Interviewer: What is the target, and where does the binder sit on it?

Designer: It is an EndoU domain-containing protein from the Terrabacteria group. The binder, a nanobody, is modelled against a site made mostly of loops. Every structure and binding outcome here is a computational estimate, and none has been measured.

Interviewer: The target sequence is: MLDKKGMEHILTRHHPNYWDGSVKKTQSFFDSSMSVDDVQSAIGQVMRQNRDTLVQRGSQGMYQIRGNVNGVDYVLGMNRGRVGQFYPESP

The starting nanobody is: QLQLVESGGGLVQAGGSLRLSCTASGSTYDAGWFRQGPGKEREFVAVIRWIDGSTYYVDSVKGRFTISRDNAKNTLYLQMNSLKSEDTAVYYCAALRKYSGVFQLYWGKGTRVTVSS

Folding the sequences together gives this model.
Amino acid sequence: MLDKKGMEHILTRHHPNYWDGSVKKTQSFFDSSMSVDDVQSAIGQVMRQNRDTLVQRGSQGMYQIRGNVNGVDYVLGMNRGRVGQFYPESP
Amino acid sequence: QLQLVESGGGLVQAGGSLRLSCTASGSTYDAGWFRQGPGKEREFVAVIRWIDGSTYYVDSVKGRFTISRDNAKNTLYLQMNSLKSEDTAVYYCAALRKYSGVFQLYWGKGTRVTVSS
Repeated sequence: MLDKKGMEHILTRHHPNYWDGSVKKTQSFFDSSMSVDDVQSAIGQVMRQNRDTLVQRGSQGMYQIRGNVNGVDYVLGMNRGRVGQFYPESP
Repeated sequence: QLQLVESGGGLVQAGGSLRLSCTASGSTYDAGWFRQGPGKEREFVAVIRWIDGSTYYVDSVKGRFTISRDNAKNTLYLQMNSLKSEDTAVYYCAALRKYSGVFQLYWGKGTRVTVSS
């Protein structure tokens, strides 16, 4: 489940147009031309690419899945059934 | 590779002012200031966003510090007013720029600010 707080967290950490100065050890950024809808669509596409894992793991624990959208590899973090992380993986 | 060079640090009395500068070797997207005080981890201070020039500050500096930039000179500024001893730190400039199609964060070497009481 992706809620409003999860999307705000993703954008303020990883989108250049919304960045709040947060920095992690591995810090990556979406292309600045991606709209909020584009980010939401990319999340959905990564989830569809990992349907079996999502069914198997369900709402238990913390784990990451990976997918490719328009040639860009992404990491999507799940925490007890919620989307908590989403960012491009460095090529 | 983008290079960032800070200047303007020094010794100042509490209540005083300083203006820090950061000159970039080329254009940048978002740019900001961070600081690391003695025995502390580096912390965020301020950012100015490229898309619309909006700014965001850590609460402890709101109303006292102002971030700005001059794109023609590739220079970022931090005007620091009403300085307190707790503002003593090494101040770092940071900026986003695309490299090989990917936004990356670049860092300066830092400039030291010491606020004496």

How do they meet?

Designer: Numbering each chain sequentially, not by an antibody scheme, target Trp19 lies against binder Asp30, Phe34, Val47, Leu96 and Leu105. Binder Arg49 hydrogen-bonds to its backbone. Nearby, binder Phe103 rests on target Pro16, Phe29, Asp31 and Ser32, and binder Lys98 forms a salt bridge with that Asp31.

Interviewer: Call the best design so far the incumbent. What happens when the first trial puts Y29A and R49L into the binder?

Designer: The pair is predicted to be very harmful. Binder Tyr29 only grazes target Ser32, while Arg49 lies on target Tyr18 besides making its hydrogen bond, which a leucine side chain cannot form. The variant has no reliable placement, so its contacts are unknown and the blame cannot be divided.

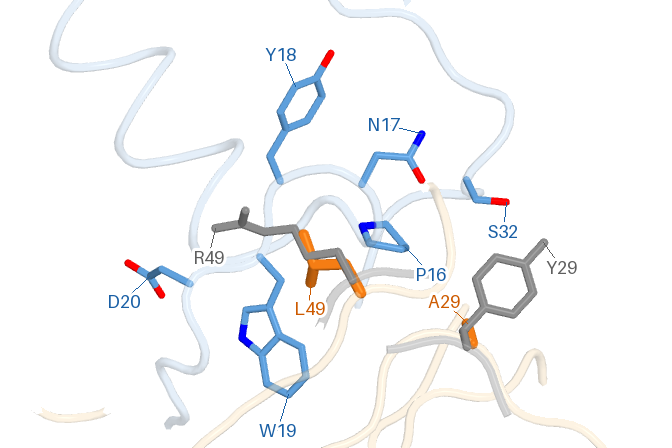
Binder substitutions Y29A and R49L, with old side chains gray, new ones orange, and target Pro16, Asn17, Tyr18, Trp19, Asp20 and Ser32 blue. Dashes in these pictures mark polar contacts in a single prediction; only those that persist from model to model count as bonds in the text.

Interviewer: What about Y99A?

Designer: It is predicted to be helpful, and the variant becomes the incumbent. Neither tyrosine nor alanine keeps in contact with the target here, so direct contacts don't explain the gain.

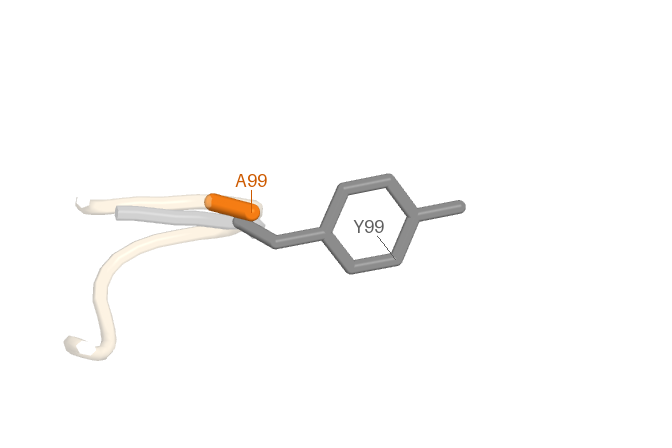
Binder Y99A, with no target residue near enough to draw.

Interviewer: And D30T together with V102I?

Designer: That combination is predicted to be very harmful. Like the aspartate, binder Thr30 touches target Trp19, and it adds a hydrogen bond to the target Pro16 backbone. Binder Arg49 gains one to the target Tyr18 backbone, while position 102 has no lasting contact in either design. However, binder Tyr29 loses its incumbent contacts with target Pro16 and Asn17, and binder Phe44 leaves target Asp20. Those losses may outweigh the gains.

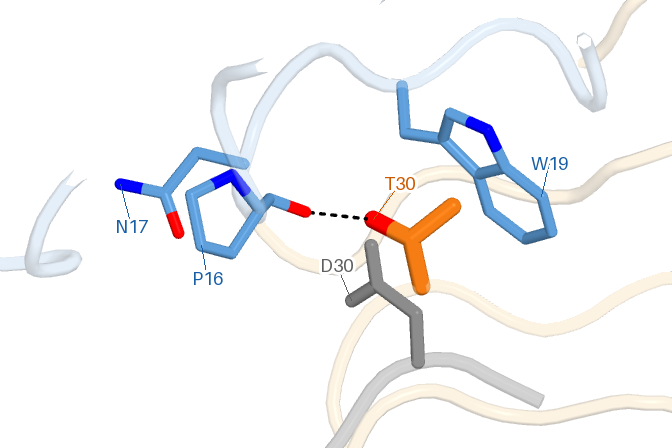
Binder D30T beside target Pro16, Asn17 and Trp19.

Interviewer: How does F103Y fare?

Designer: It is predicted to be harmful. Tyrosine keeps the ring's contacts with target Pro16, Phe29, Asp31 and Ser32 and adds a hydrogen bond to that serine. The contacts offer no reason for the decline.

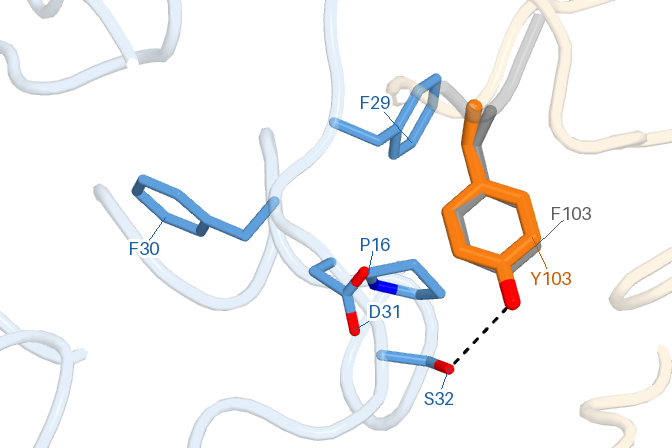
Binder F103Y among target Pro16, Phe29, Phe30, Asp31 and Ser32.

Interviewer: What comes of Y29T with I51T?

Designer: Together they are predicted to be very harmful. In the incumbent, binder Tyr29 lies against target Pro16 and Ser32 and hydrogen-bonds to target Asn17, which binder Ile51 also touches. The smaller threonines may leave that loop unsupported, but no dependable bound arrangement emerges to show it.

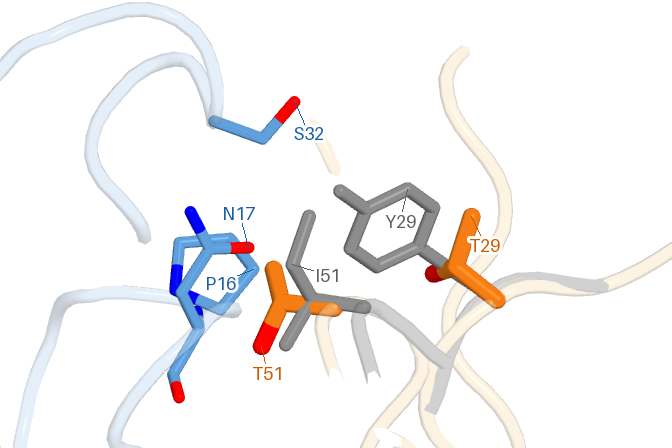
Binder Y29T and I51T, overlaid on the earlier design's pose, near target Pro16, Asn17 and Ser32.

Interviewer: And D30N?

Designer: This substitution is predicted to be very harmful. Binder Asp30 rests against target Trp19, and with asparagine the nanobody cannot be placed with confidence. The swap keeps the size but removes the charge and changes the hydrogen-bonding pattern. Which of these matters is unclear.

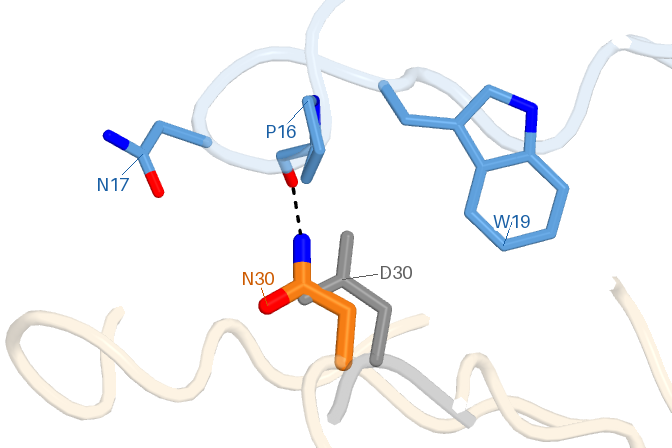
Binder D30N with target Pro16, Asn17 and Trp19.

Interviewer: What does pairing V47S with R49L do?

Designer: It is predicted to be very harmful. Binder Val47 sits against target Trp19 and Asp20, whereas serine only brushes target Asp20 and Gly21. Binder Leu49 touches target Tyr18 and Trp19 without arginine's hydrogen bond, and binder Phe34 loses target Gly21. Both the reduced cover on the tryptophan and the missing bond could contribute.

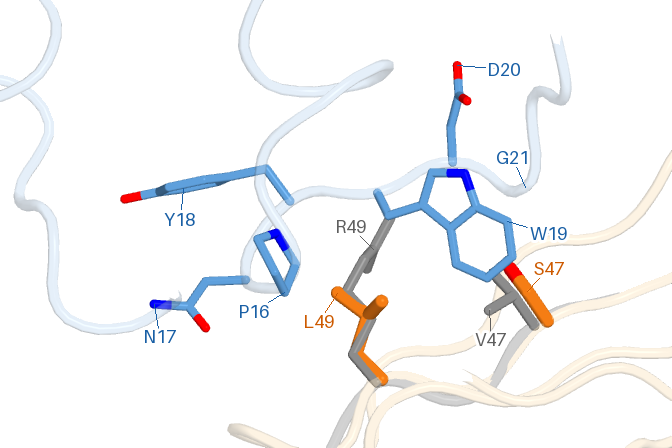
Binder V47S and R49L along the target loop from Pro16 to Gly21.

Interviewer: How about K98R?

Designer: Arginine is predicted to be harmful here. Both side chains form a salt bridge with target Asp31, so the contacts leave the difference unexplained.

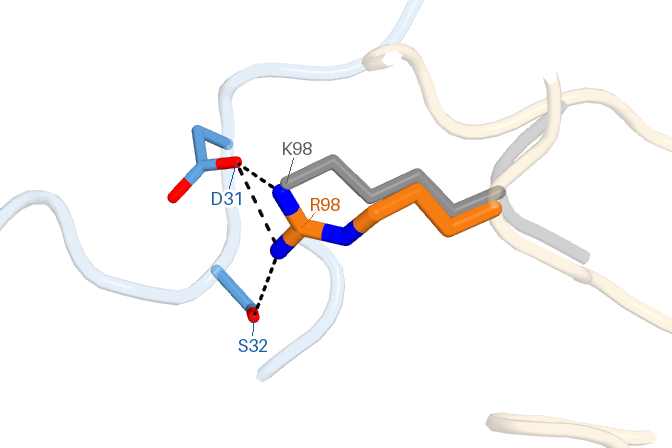
Binder K98R next to target Asp31 and Ser32.

Interviewer: What if I51G accompanies F103Y?

Designer: The two are predicted to be very harmful. Binder Ile51 lies against target Asn17, which glycine hardly reaches. Binder Tyr103 hydrogen-bonds to target Ser32 but loses target Pro16. Although binder Asp30 picks up that proline, binder Tyr29 lets go of both it and Asn17. The drop is larger than for F103Y alone, suggesting that the isoleucine helps support this part of the interface.

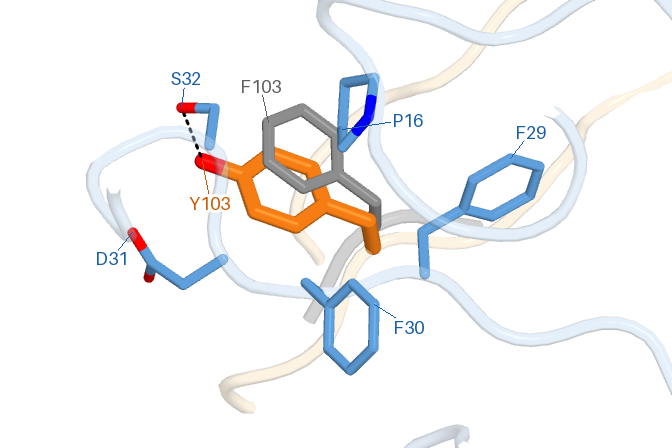
Binder F103Y with target Pro16 and Phe29 through Ser32.

Interviewer: And R49K with F103M?

Designer: This pairing is also predicted to be very harmful. Binder Lys49 hydrogen-bonds to the backbones of target Pro16 and Trp19 but trades target Tyr18 for Asn17. Binder Met103 keeps target Pro16 and Phe29, adding a backbone hydrogen bond with the latter, but gives up target Asp31 and Ser32. Elsewhere in the binder, Asp30 and Leu105 gain contacts while Tyr29 and Phe44 lose some. The new bonds apparently cannot make up for the disturbed packing.

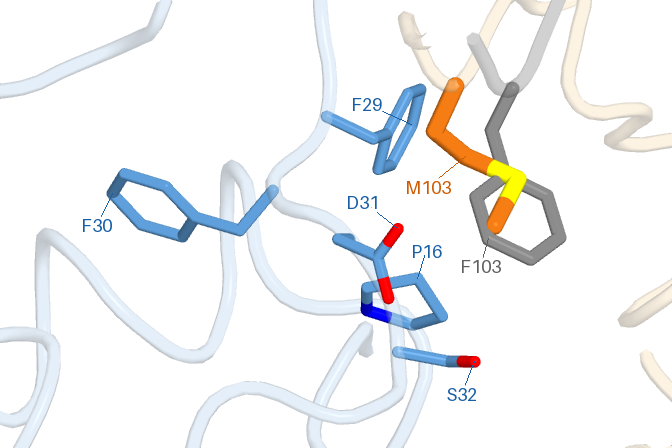
Binder F103M facing target Pro16 and Phe29 through Ser32.

Interviewer: What does R49M do alone?

Designer: It is predicted to be very harmful. Methionine is long and flexible, but its side chain cannot donate arginine's hydrogen bond to the target Trp19 backbone, and no trustworthy pose emerges. Reach alone seems insufficient here.

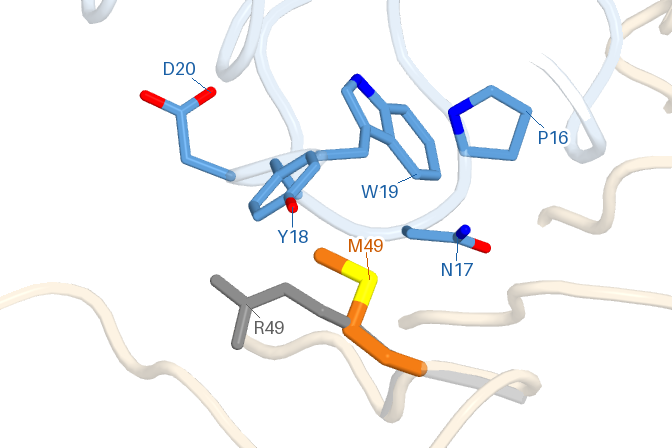
Binder R49M, overlaid on the earlier design's pose, beside target Pro16 through Asp20.

Interviewer: How do V102I and Q104L do together?

Designer: They are predicted to be helpful, and both join Y99A in the incumbent. Neither old residue has a steady partner. Now binder Ile102 rests on target Pro88, and binder Leu104 skims target Gln27, Ser28 and Ser90. Binder Phe103 gains a backbone-to-backbone hydrogen bond with target Phe29, and binder Asp30 reaches target Pro16, though binder Arg49 leaves target Tyr18. The more hydrophobic pair may seat this binder loop better, but this trial cannot separate their effects.

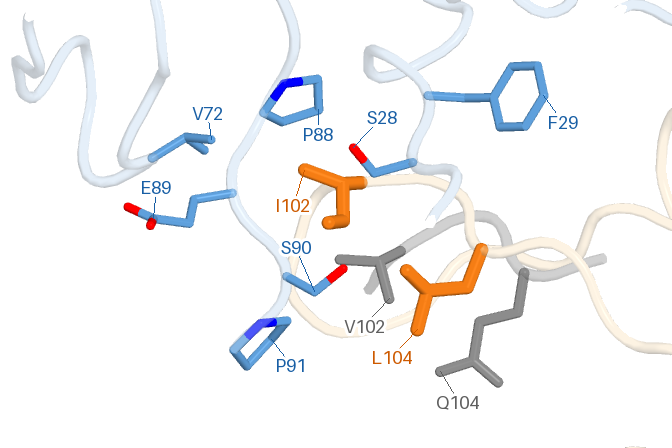
Binder V102I and Q104L near target Ser28, Phe29, Val72 and Pro88 through Pro91.

Interviewer: What does K98R do on this incumbent?

Designer: Here it is predicted to be harmless, but brings no gain, so lysine stays. The salt bridge to target Asp31 persists, and arginine shows no advantage in either background.

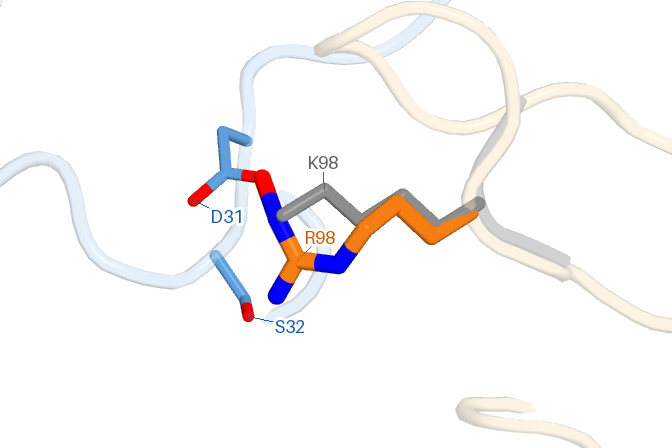
Binder K98R with target Asp31 and Ser32.

Interviewer: And L105I?

Designer: The swap is predicted to be neutral, and the incumbent stands. Leucine touches target Trp19 and Val23, while isoleucine keeps only Trp19. This position's contact with the valine therefore looks dispensable.

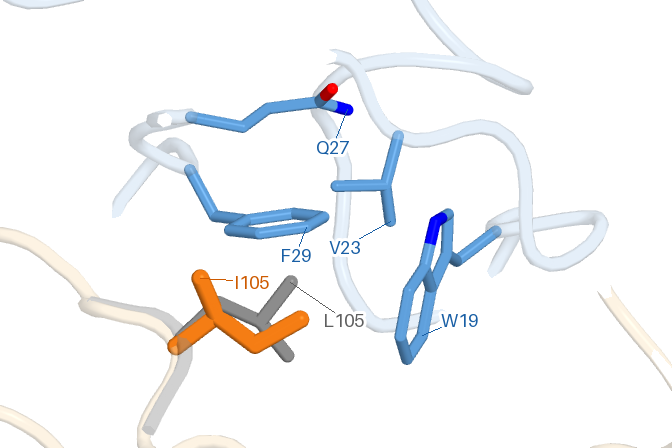
Binder L105I among target Trp19, Val23, Gln27 and Phe29.

Interviewer: What about D30T by itself?

Designer: It is predicted to be helpful and is carried forward. Binder Asp30 lies against target Pro16 and Trp19. Threonine keeps the tryptophan contact and hydrogen-bonds to the proline's backbone, while binder Arg49 regains target Tyr18. The earlier D30T and V102I variant has that hydrogen bond too, but loses contacts at binder Tyr29 and Phe44. The two variants differ only by Q104L, so binder Leu104 may let the interface accommodate threonine without those losses.

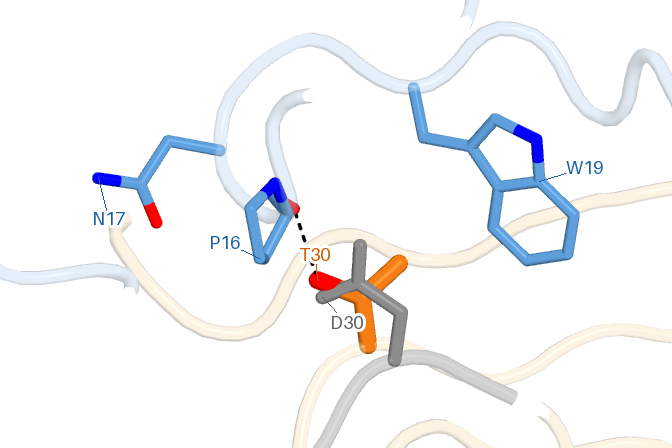
Binder D30T next to target Pro16, Asn17 and Trp19.

Interviewer: How does F103Y fare in this background?

Designer: Tyrosine is now predicted to be harmless but no better, so phenylalanine stays. It keeps the same packing and the backbone bond with target Phe29, and again hydrogen-bonds to target Ser32. Perhaps that bond at best repays the cost of taking the hydroxyl out of water.

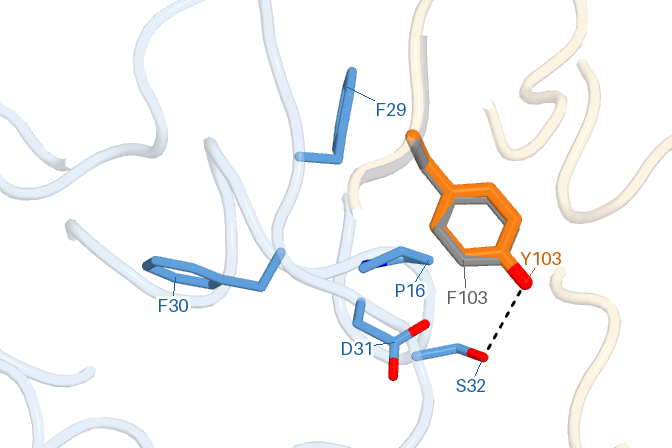
Binder F103Y beside target Pro16 and Phe29 through Ser32.

Interviewer: Which design comes out best overall?

Designer: The one carrying D30T, Y99A, V102I and Q104L. It is predicted to bind far better than the start, with a confidently modelled interface.

Its sequence is: QLQLVESGGGLVQAGGSLRLSCTASGSTYTAGWFRQGPGKEREFVAVIRWIDGSTYYVDSVKGRFTISRDNAKNTLYLQMNSLKSEDTAVYYCAALRKASGIFLLYWGKGTRVTVSS

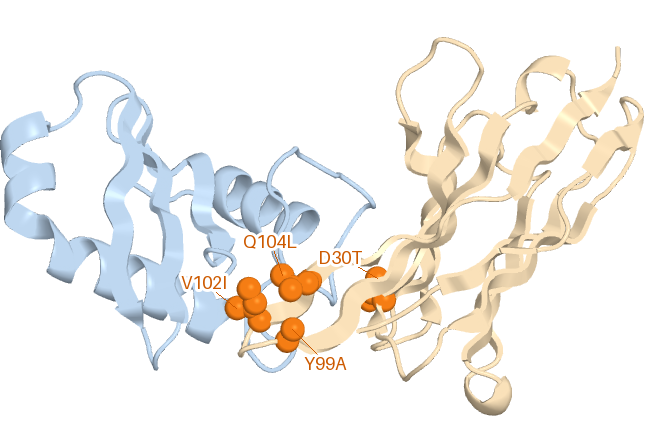
The whole final complex, with the target pale blue, the binder pale orange and side chains that differ from the start as orange spheres.

Interviewer: So what does this target want from a binder?

Designer: The predictions favor a largely hydrophobic surround for target Trp19, supplied by binder Phe34, Val47, Leu96 and Leu105, with isoleucine tolerated at 105. They also favor hydrogen bonds to that target loop, from binder Arg49 to the Trp19 backbone, binder Thr30 to the Pro16 backbone, and binder Tyr29 to Asn17, with binder Ile51 packed alongside. The binder's aromatic Phe44, Tyr56 and Trp107 cover target Asp20, Gly21 and Val23, though no trial varies them.

Across the rest of the site, the favored binder has phenylalanine at 103 against target Pro16 and Phe29, lysine at 98 opposite target Asp31, a small alanine at 99, and hydrophobic Ile102 and Leu104 at the rim.

The predictions disfavor replacing binder Arg49, putting asparagine at 30, and shrinking binder Tyr29, Val47 or Ile51, although those three are changed only in paired substitutions. An extra hydrogen bond does not ensure a predicted gain. Threonine at binder position 30 is favored only when the surrounding contacts survive, and tyrosine at 103 brings no benefit in any background tried.